# Designing an antibody Fv against ComFB

The target is the bacterial competence protein ComFB: MAQKKYEVAGVPLENIRNRNELRVIKLMPQVLAEHLDYHPSYLDIQDIYALTLNNLSPRYRQQGTIILSEPVRDAEIIRELRNSVNRVELAPTEREEG

The starting Fv, numbered sequentially along each chain: VH: QVQLVQSGAEVRKPGASVTVSCKTSGYTFTSYAMVWVRQAPGQGLEWMGVIGLLIGKIYFAQKFKGRVTLTRDTSTSTVFMELSSLRSDDTAIYYCARQRFSLDSIGSFHLIDFWGQGTLVTVSS VL: DIVMTQSPLSLPVTPGEAASISCRSSQSLVDSDGNNLLDWYLQKPGQSPQLLIYLASNRYTGVPHRFSGSGSGTEFTLKISRVEAEDVGVYYCMQELKGLTFGQGTKVEIK

Backbone model:
């Protein structure tokens, strides 16, 4: 039998997402457009994404529920994206291939 | 339909300042940067600077530092370039051009895809 | 500052003839992924510049296949396999590695 990821006792969990994910994805290219001399690799984009999400207050949501905490503001997401871009540009993470 | 419409021709005396505007339409203003390039009569293209339209990050070509001011007005989707302390050799056509970040299978780059019609600035005594 | 040098500066051509334009940079334009950060523009008479080639060799949308770019590092070439009357204008290379720098331009005209 294939083993399923992202479930507990047959309860699927892949739809429980941090609501900041899509907001970071939408704003990242706009922030990168302002970094004229920066040409990130595919790996750098992944690092910026992860680092930004790790520095934002999480907003996980179960489908069909009401979020009780205020959404993270766009200005904060933009600020954390700028910080992440600057960090990754100065100290890119290298990964071994194969 | 993407459009970049620049203000009309200007005549100035040496020592004055000039402002060229670039009004955008047909796209999300804050998703791009705006590049400024000039071209003296019979000469080549010369980059002056770029302003990001979401955050407002600015780069200047070294030659123009201290004389160029770049600003934006998000409510009117308009970008402004001011050149001060004008000299006769500042006579040129000034262009705004839209720049975006792009990543495809071959790599990341900054793409200039649309240009304004140009604004002639003449500096004469 | 990166200096961009084009040759020739003037290139008279006969229609149907091939044309070749060279662009040299004062330092390598290769980024950490091995991409060459060099673009080519055409400015037709009385018009604003238009993008032809990005990242040394990739044709922008709608650019005819008679235009091709090649080269790496510090040496780049734009070729027009069969020049047409509509190809008249000034061709510029531009680096985007550190700031933006245009070459001096190459004026292509019908002789």
């Amino acid at each position: 039998m294939a083993q399923k990821k992202y479930e507990v006792a047959g309860v699927p969990l892949e739809n429980i997402r941090n609501r900041n994910e899509l907001r970071v994805i939408k704003l990242m290219p706009q922030v990168l457009a302002e970094h004229l001399d920066y040409h990130p690799s595919y790996l750098d984009i992944q690092d910026i994404y992860a680092l930004t999400l790790n520095n934002l207050s999480p907003r996980y949501r179960q489908q069909g529920t009401i979020i009780l905490s205020e959404p993270v503001r766009d200005a904060e997401i933009i600020r954390e994206l700028r910080n992440s871009v600057n960090r990754v540009e100065l100290a890119p993470t290298e990964r071994e291939e194969g | 339909q993407v459009q970049l419409v620049q203000s009309g021709a200007e005549v100035r005396k040496p020592g004055a300042s000039v402002t060229v505007s670039c009004k955008t339409s047909g796209y999300t203003f804050t998703s791009y940067a705006m590049v400024w390039v000039r071209q003296a009569p019979g000469q080549g293209l010369e980059w002056m600077g770029v302003i990001g339209l979401l955050i407002g990050k600015i780069y200047f070509a070294q030659k123009f530092k201290g004389r160029v001011t770049l600003t934006r007005d998000t409510s009117t989707s308009t970008v402004f370039m001011e050149l001060s302390s004008l000299r006769s050799d500042d006579t040129a056509i000034y262009y705004c051009a839209r720049q975006r970040f792009s990543l495809d299978s071959i790599g990341s780059f900054h793409l200039i895809d649309f240009w304004g019609q140009g604004t002639l600035v003449t500096v004469s005594s | 500052d990166i200096v961009m040098t084009q040759s020739p500066l003037s290139l008279p051509v006969t229609p149907g003839e091939a044309a070749s334009i060279s662009c040299r940079s004062s330092q390598s334009l290769v980024d950490s992924d091995g991409n060459n950060l060099l673009d080519w523009y055409l400015q037709k008479p009385g018009q604003s510049p238009q993008l032809l080639i990005y990242l040394a060799s990739n044709r922008y949308t709608g650019v005819p296949h008679r235009f091709s770019g090649s080269g790496s590092g510090t040496e780049f070439t734009l070729k027009i396999s069969r020049v047409e009357a509509e190809d008249v204008g000034v061709y510029y290379c531009m680096q985007e590695l550190k700031g933006l720098t245009f070459g001096q331009g190459t004026k292509v005209e019908i002789k």

Every structure and every effect on binding described here is a computed prediction, not a measurement.

## CDR-H2 and the target loop around His39

The first variant changes VH Gly56 to Trp and VL Asp33 to Tyr in the template, the best design so far. The glycine, in CDR-H2, hydrogen-bonds through its backbone to target Glu34, and the aspartate, in CDR-L1, rests against target Ser41.

Predicted binding is weaker. Trp56 keeps the backbone bond, and Tyr33 adds hydrogen bonds to the backbone of target Pro40, Ser41 and Tyr42. However, VH Ser31, Val50 and Ile55 lose packing against target Gln30, Leu36 and Ile78, respectively. The bulkier side chains may shift the Fv, costing more than they gain.

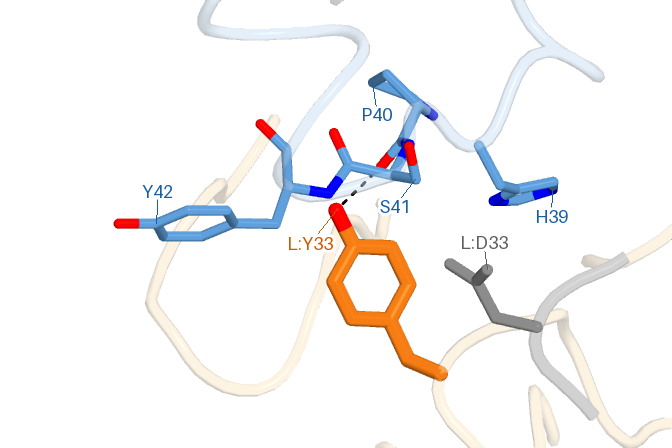
VL Asp33 to Tyr beside target His39 to Tyr42, with the old side chain gray, the new one orange and the target blue. These views use one predicted model apiece and draw its polar contacts as dashes; the text goes by what most predictions agree on, which may be fewer bonds.

Next come VH Ser108 to Asp in CDR-H3 and VL Glu96 to Ser in CDR-L3. Ser108 lies against target His39 and Pro40 and hydrogen-bonds to their backbone, while Glu96 bonds to His39 through both backbone and side chain.

The modelled interface deteriorates. Asp108 only grazes the target, and Ser96 retains just the backbone bond. A carboxylate cannot donate a hydrogen bond as a hydroxyl does, which may matter here, but either mutation could be responsible.

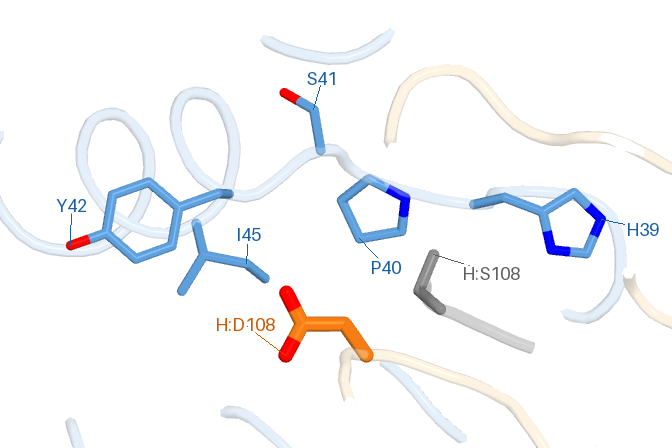
VH Ser108 to Asp, with target His39, Pro40, Ser41, Tyr42 and Ile45.

## VH His110 and the target helix

VH Leu54 to Ala is paired with VH His110 to Leu. Leu54 packs against target Gln30 and Ile78, and its backbone bonds to Glu34. His110, in CDR-H3, touches target Ala33, Leu36 and His39 and hydrogen-bonds to the backbone of His35, Leu36 and Tyr38.

Predicted affinity falls sharply, and the model finds no reliable placement for the Fv. Alanine offers little surface for packing and a leucine side chain cannot hydrogen-bond, so two anchors may have gone at once.

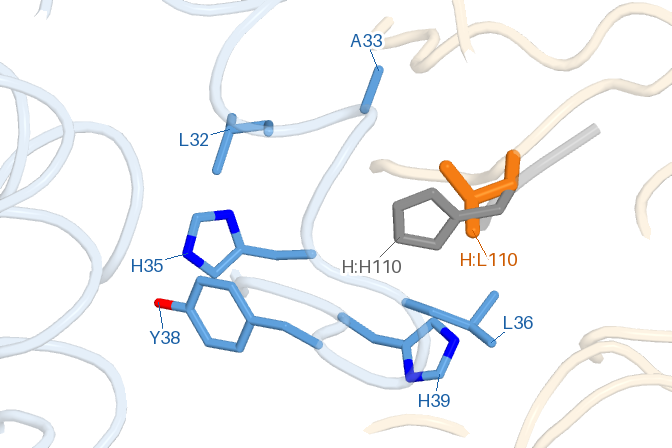
VH His110 to Leu, with target Leu32, Ala33, His35, Leu36, Tyr38 and His39.

A single mutation, VH His110 to Tyr, replaces the same imidazole, which bonds to the target backbone where the helix runs into the loop.

It is predicted to be deleterious. Tyr110 still packs there, but bonds to the backbone of target Leu32, His35 and Tyr38, and VH Ser108 loses touch with target His39. The longer side chain probably fits this niche less well, despite being both aromatic and polar.

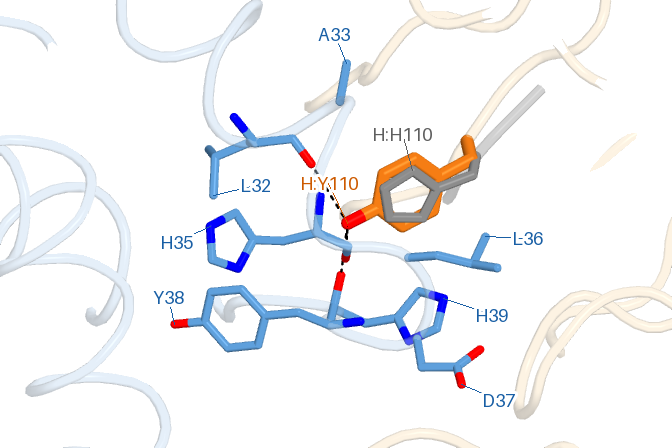
VH His110 to Tyr, with target Leu32, Ala33 and His35 to His39.

## The rim of the site and target His39

This variant combines VH Ser31 to His and VH Asp104 to Arg. Ser31, in CDR-H1, touches target Gln30, and the backbone of Asp104, in CDR-H3, bonds to target Tyr42.

The pair is expected to hurt. His31 still meets Gln30, but Arg104 makes no lasting contact, and VH Ser108 and His110 both lose contact with target His39. The charge reversal may unsettle CDR-H3, although it is not tested alone.

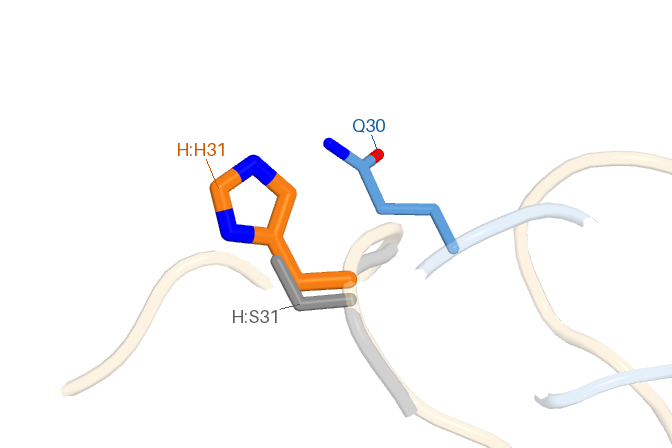
VH Ser31 to His, beside target Gln30.

VL Glu96 to Gln removes the charge from a side chain that hydrogen-bonds to target His39, while preserving its size.

The mutation is predicted to be neutral, and the template stays. Gln96 keeps only its backbone bond to His39, and VH Ser108 loses contact with that residue. Neither the charge nor the side-chain bond appears essential.

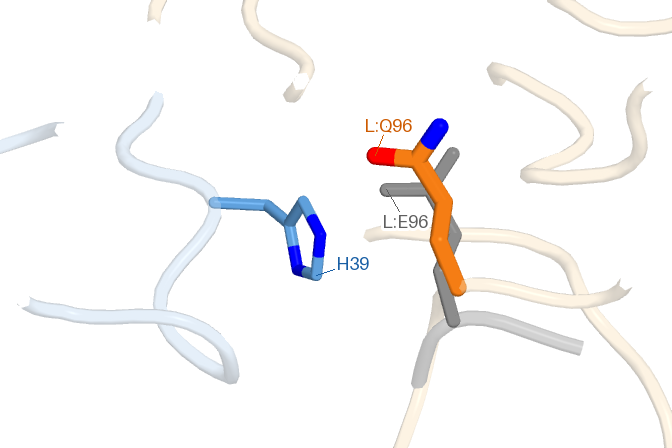
VL Glu96 to Gln, beside target His39.

## The nonpolar contacts of VH

VH Ile55 to Arg is made together with VH Ser108 to Leu. Ile55 packs against target Val31, Glu34, Ile78 and Arg82 and has a backbone bond to Glu34. Ser108 bonds to the backbone of target His39 and Pro40.

Predicted binding is far weaker, with no dependable model of the complex. Arginine would bring a charge into a largely nonpolar patch, close to the like-charged target Arg82, and leucine would remove a hydrogen-bond donor. Either could contribute.

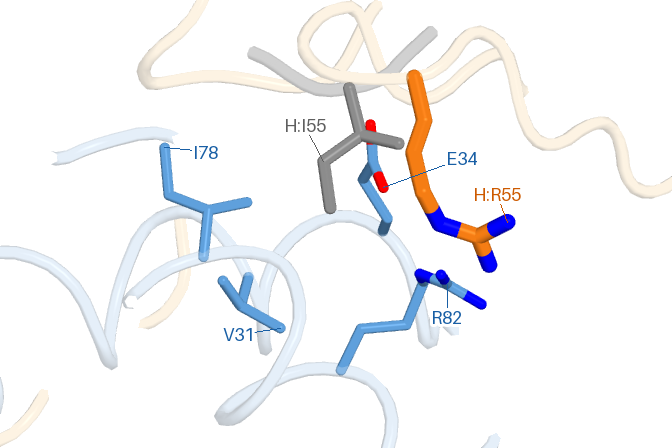
VH Ile55 to Arg, with target Val31, Glu34, Ile78 and Arg82.

Within CDR-H3, VH Phe101 to Trp accompanies VH Ser108 to Lys. The phenyl ring lies on target Pro29, Leu32, Ala33 and Pro40, and the serine contacts His39 and Pro40.

Predicted affinity is essentially unchanged, so neither mutation is kept. Trp101 covers much the same patch, exchanging target Pro40 for Ile45. Lys108 bonds to the Pro40 backbone and lies along Pro40, Ser41 and Tyr42. The pair may be tolerated because it preserves an aromatic ring and a hydrogen-bond donor.

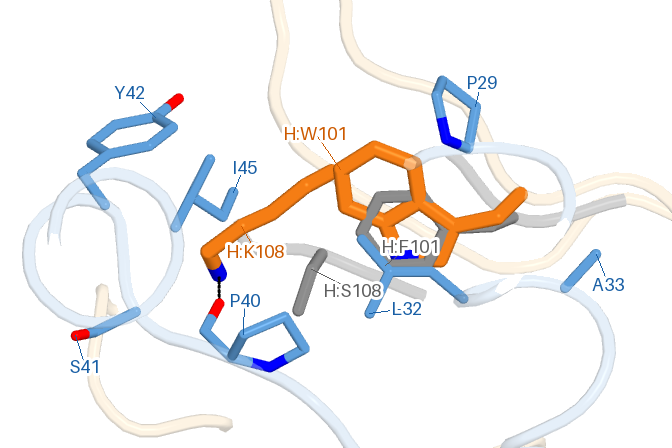
VH Phe101 to Trp and VH Ser108 to Lys, with target Pro29, Leu32, Ala33, Pro40, Ser41, Tyr42 and Ile45.

VH Leu54 to Asn puts a polar side chain of similar size where leucine packs against target Gln30 and Ile78.

The modelled interface deteriorates. Asn54 keeps the backbone bond to target Glu34 but loses both packing contacts. Its neighbors suffer too: VH Leu53 loses its bond to Glu34, and VH Ile55 leaves target Val31. New hydrogen bonds from VH Ser31 and Lys57 do not make up for this, which suggests that nonpolar bulk at position 54 seats CDR-H2.

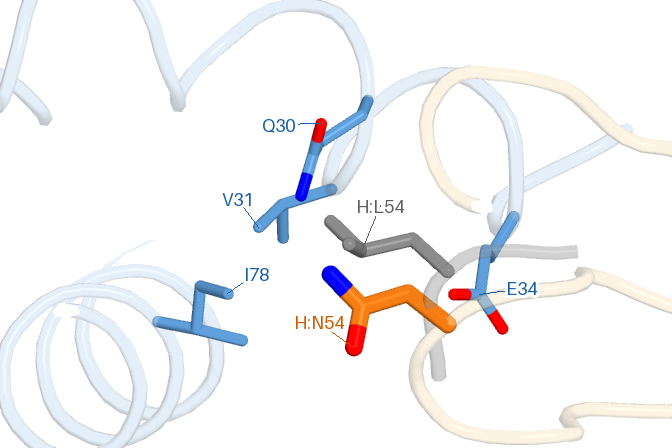
VH Leu54 to Asn, with target Gln30, Val31, Glu34 and Ile78.

## CDR-L3 and CDR-H3 along the target loop

VL Gly99 to Arg adds a long, positive side chain in CDR-L3, where glycine makes only a backbone hydrogen bond to target Asp37.

Predicted binding is stronger, and this variant becomes the template. Arg99 keeps the backbone bond and adds a salt bridge to Asp37. That charge pairing is the likely gain, and it seems to outweigh the loss of contact between VH Ser108 and target His39.

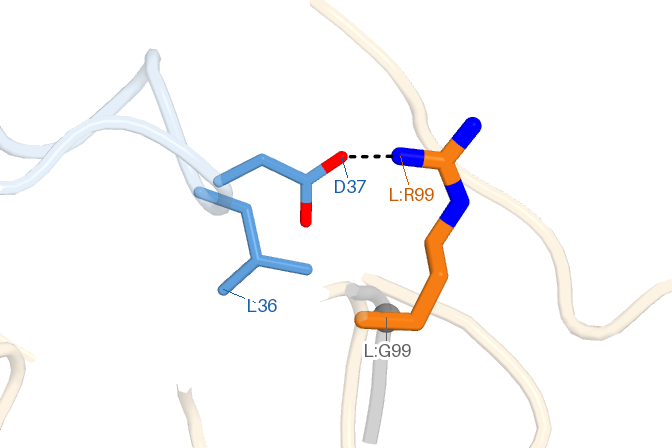
VL Gly99 to Arg, with target Leu36 and Asp37.

VH His110 to Tyr is now made with VL Arg99 present. In this template the histidine touches target Ala33, Leu36 and His39 and bonds to the backbone of His35 and Tyr38.

Predicted affinity falls steeply. Tyr110 keeps those bonds and adds one to target Leu32, but it no longer packs against Leu36, and neither do VH Val50 and VL Leu100. The larger ring may push this target leucine out of its seat between the two chains.

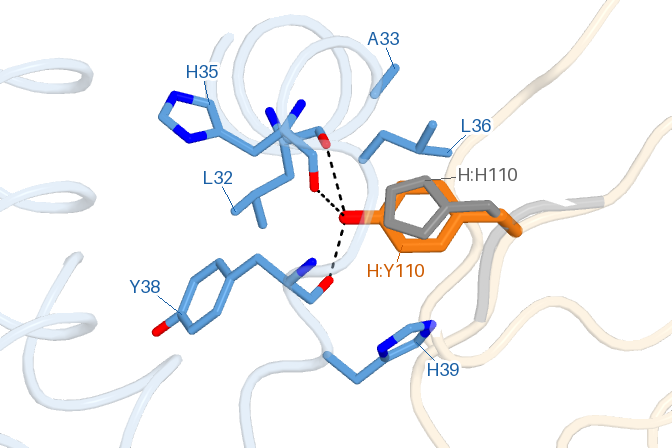
VH His110 to Tyr, with target Leu32, Ala33, His35, Leu36, Tyr38 and His39.

Two adjacent mutations follow, VL Glu96 to Gln and VL Leu97 to His. Glu96 now has only its backbone bond to target His39, and Leu97 just brushes target Asp37 and His39.

The modelled interface improves, and both mutations join the template. Gln96 adds a side-chain bond to His39, VH Ser108 regains its bond to the His39 backbone, and VH Phe101 reaches target Ile45. His97 hardly meets the target, so its contacts explain little. Because Gln96 alone was neutral earlier, the gain may depend on His97 or Arg99 being present.

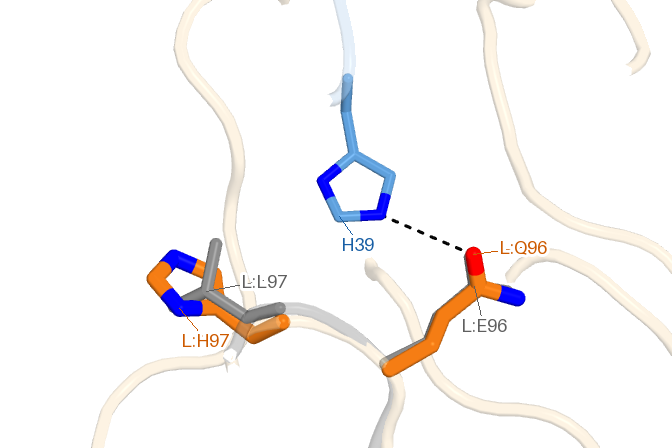
VL Glu96 to Gln and VL Leu97 to His, beside target His39.

The next variant carries VH His110 to Tyr and VL Gln96 to Asn. His110 packs against target Ala33 and Leu36 and bonds to the backbone of His35, Leu36 and Tyr38. Gln96 bonds to target His39 through backbone and side chain.

The combination is predicted to be strongly deleterious. Asn96 keeps only the backbone bond, perhaps because it is shorter. Tyr110 again reaches target Leu32, while it and VH Val50 lose Leu36. Tyrosine's earlier results suggest that it accounts for much of the drop.

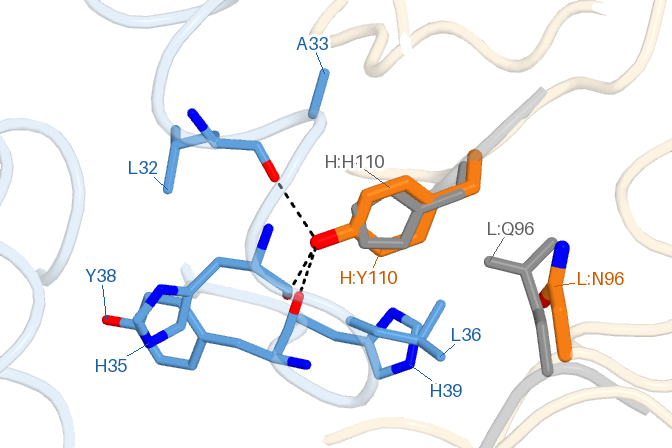
VH His110 to Tyr in the variant with VL Asn96, showing target Leu32, Ala33, His35, Leu36, Tyr38 and His39.

VL Arg99 to Gly restores the starting residue at the position that holds target Asp37 by a backbone bond and a salt bridge.

Predicted binding is weaker. The backbone bond survives, and the salt bridge is the only contact lost. Reversing the mutation thus supports the inference that the charge pair matters.

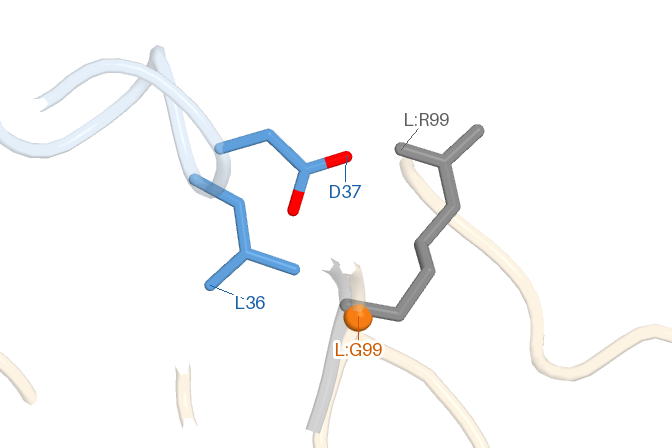
VL Arg99 to Gly, with target Leu36 and Asp37.

## The VH contacts around target Glu34

VH Leu54 to Pro is combined with VH His110 to Tyr. Leu54 packs against target Gln30 and Ile78 and has a backbone bond to Glu34, while His110 bonds to the target backbone just beyond it.

The modelled interface deteriorates severely. Pro54 merely rests against Glu34, and the backbone bonds to that residue from VH positions 53, 54 and 55 all vanish. Tyr110 loses target Ala33 and Leu36. Proline lacks a backbone NH and may also distort CDR-H2, though its effect cannot be separated from the tyrosine's.

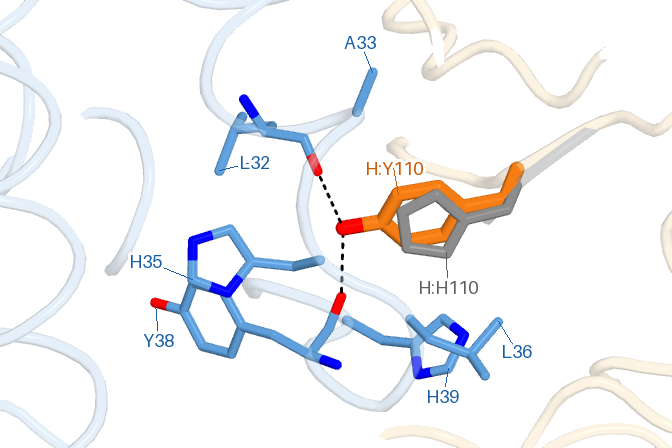
VH His110 to Tyr in the variant with VH Pro54, showing target Leu32, Ala33, His35, Leu36, Tyr38 and His39.

## What ComFB wants from a binder

The best design carries VL Glu96 to Gln, Leu97 to His and Gly99 to Arg, with VH unchanged. Its predicted binding is far stronger than that of the start, and its interface is modelled with moderate confidence.

Its sequence is: VH: QVQLVQSGAEVRKPGASVTVSCKTSGYTFTSYAMVWVRQAPGQGLEWMGVIGLLIGKIYFAQKFKGRVTLTRDTSTSTVFMELSSLRSDDTAIYYCARQRFSLDSIGSFHLIDFWGQGTLVTVSS VL: DIVMTQSPLSLPVTPGEAASISCRSSQSLVDSDGNNLLDWYLQKPGQSPQLLIYLASNRYTGVPHRFSGSGSGTEFTLKISRVEAEDVGVYYCMQQHKRLTFGQGTKVEIK

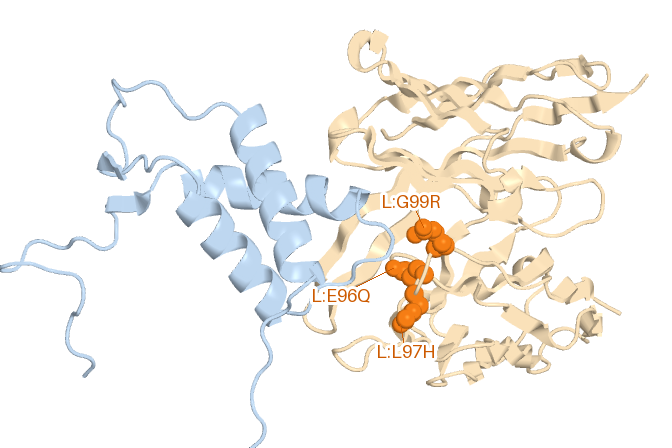
The final complex, with the target pale blue, the Fv pale orange and the mutated side chains as orange spheres.

On the target's helical face, the predictions favor a CDR-H2 whose backbone, from VH 53 to 57, hydrogen-bonds to target Glu34, with nonpolar VH Leu54 and Ile55 covering target Val31 and Ile78. An aromatic ring at VH 101 suits target Pro29, Leu32 and Ala33.

Along the target loop, they favor compact, polar histidine at VH 110, with VH Trp47, Val50 and Tyr59 and VL Leu100 packed around target Leu36. They also favor arginine at VL 99 opposite target Asp37, Gln96 together with His97 in VL near target His39, and possibly a hydrogen-bond donor at VH 108.

The clearest things to avoid are tyrosine at VH 110, even when it adds a hydrogen bond, and the loss of nonpolar bulk at VH 54 or of the charge at VL 99. Arginine at VH 55 or 104, tryptophan at VH 56 and tyrosine at VL 33 are also suspect, although each appears only alongside another mutation.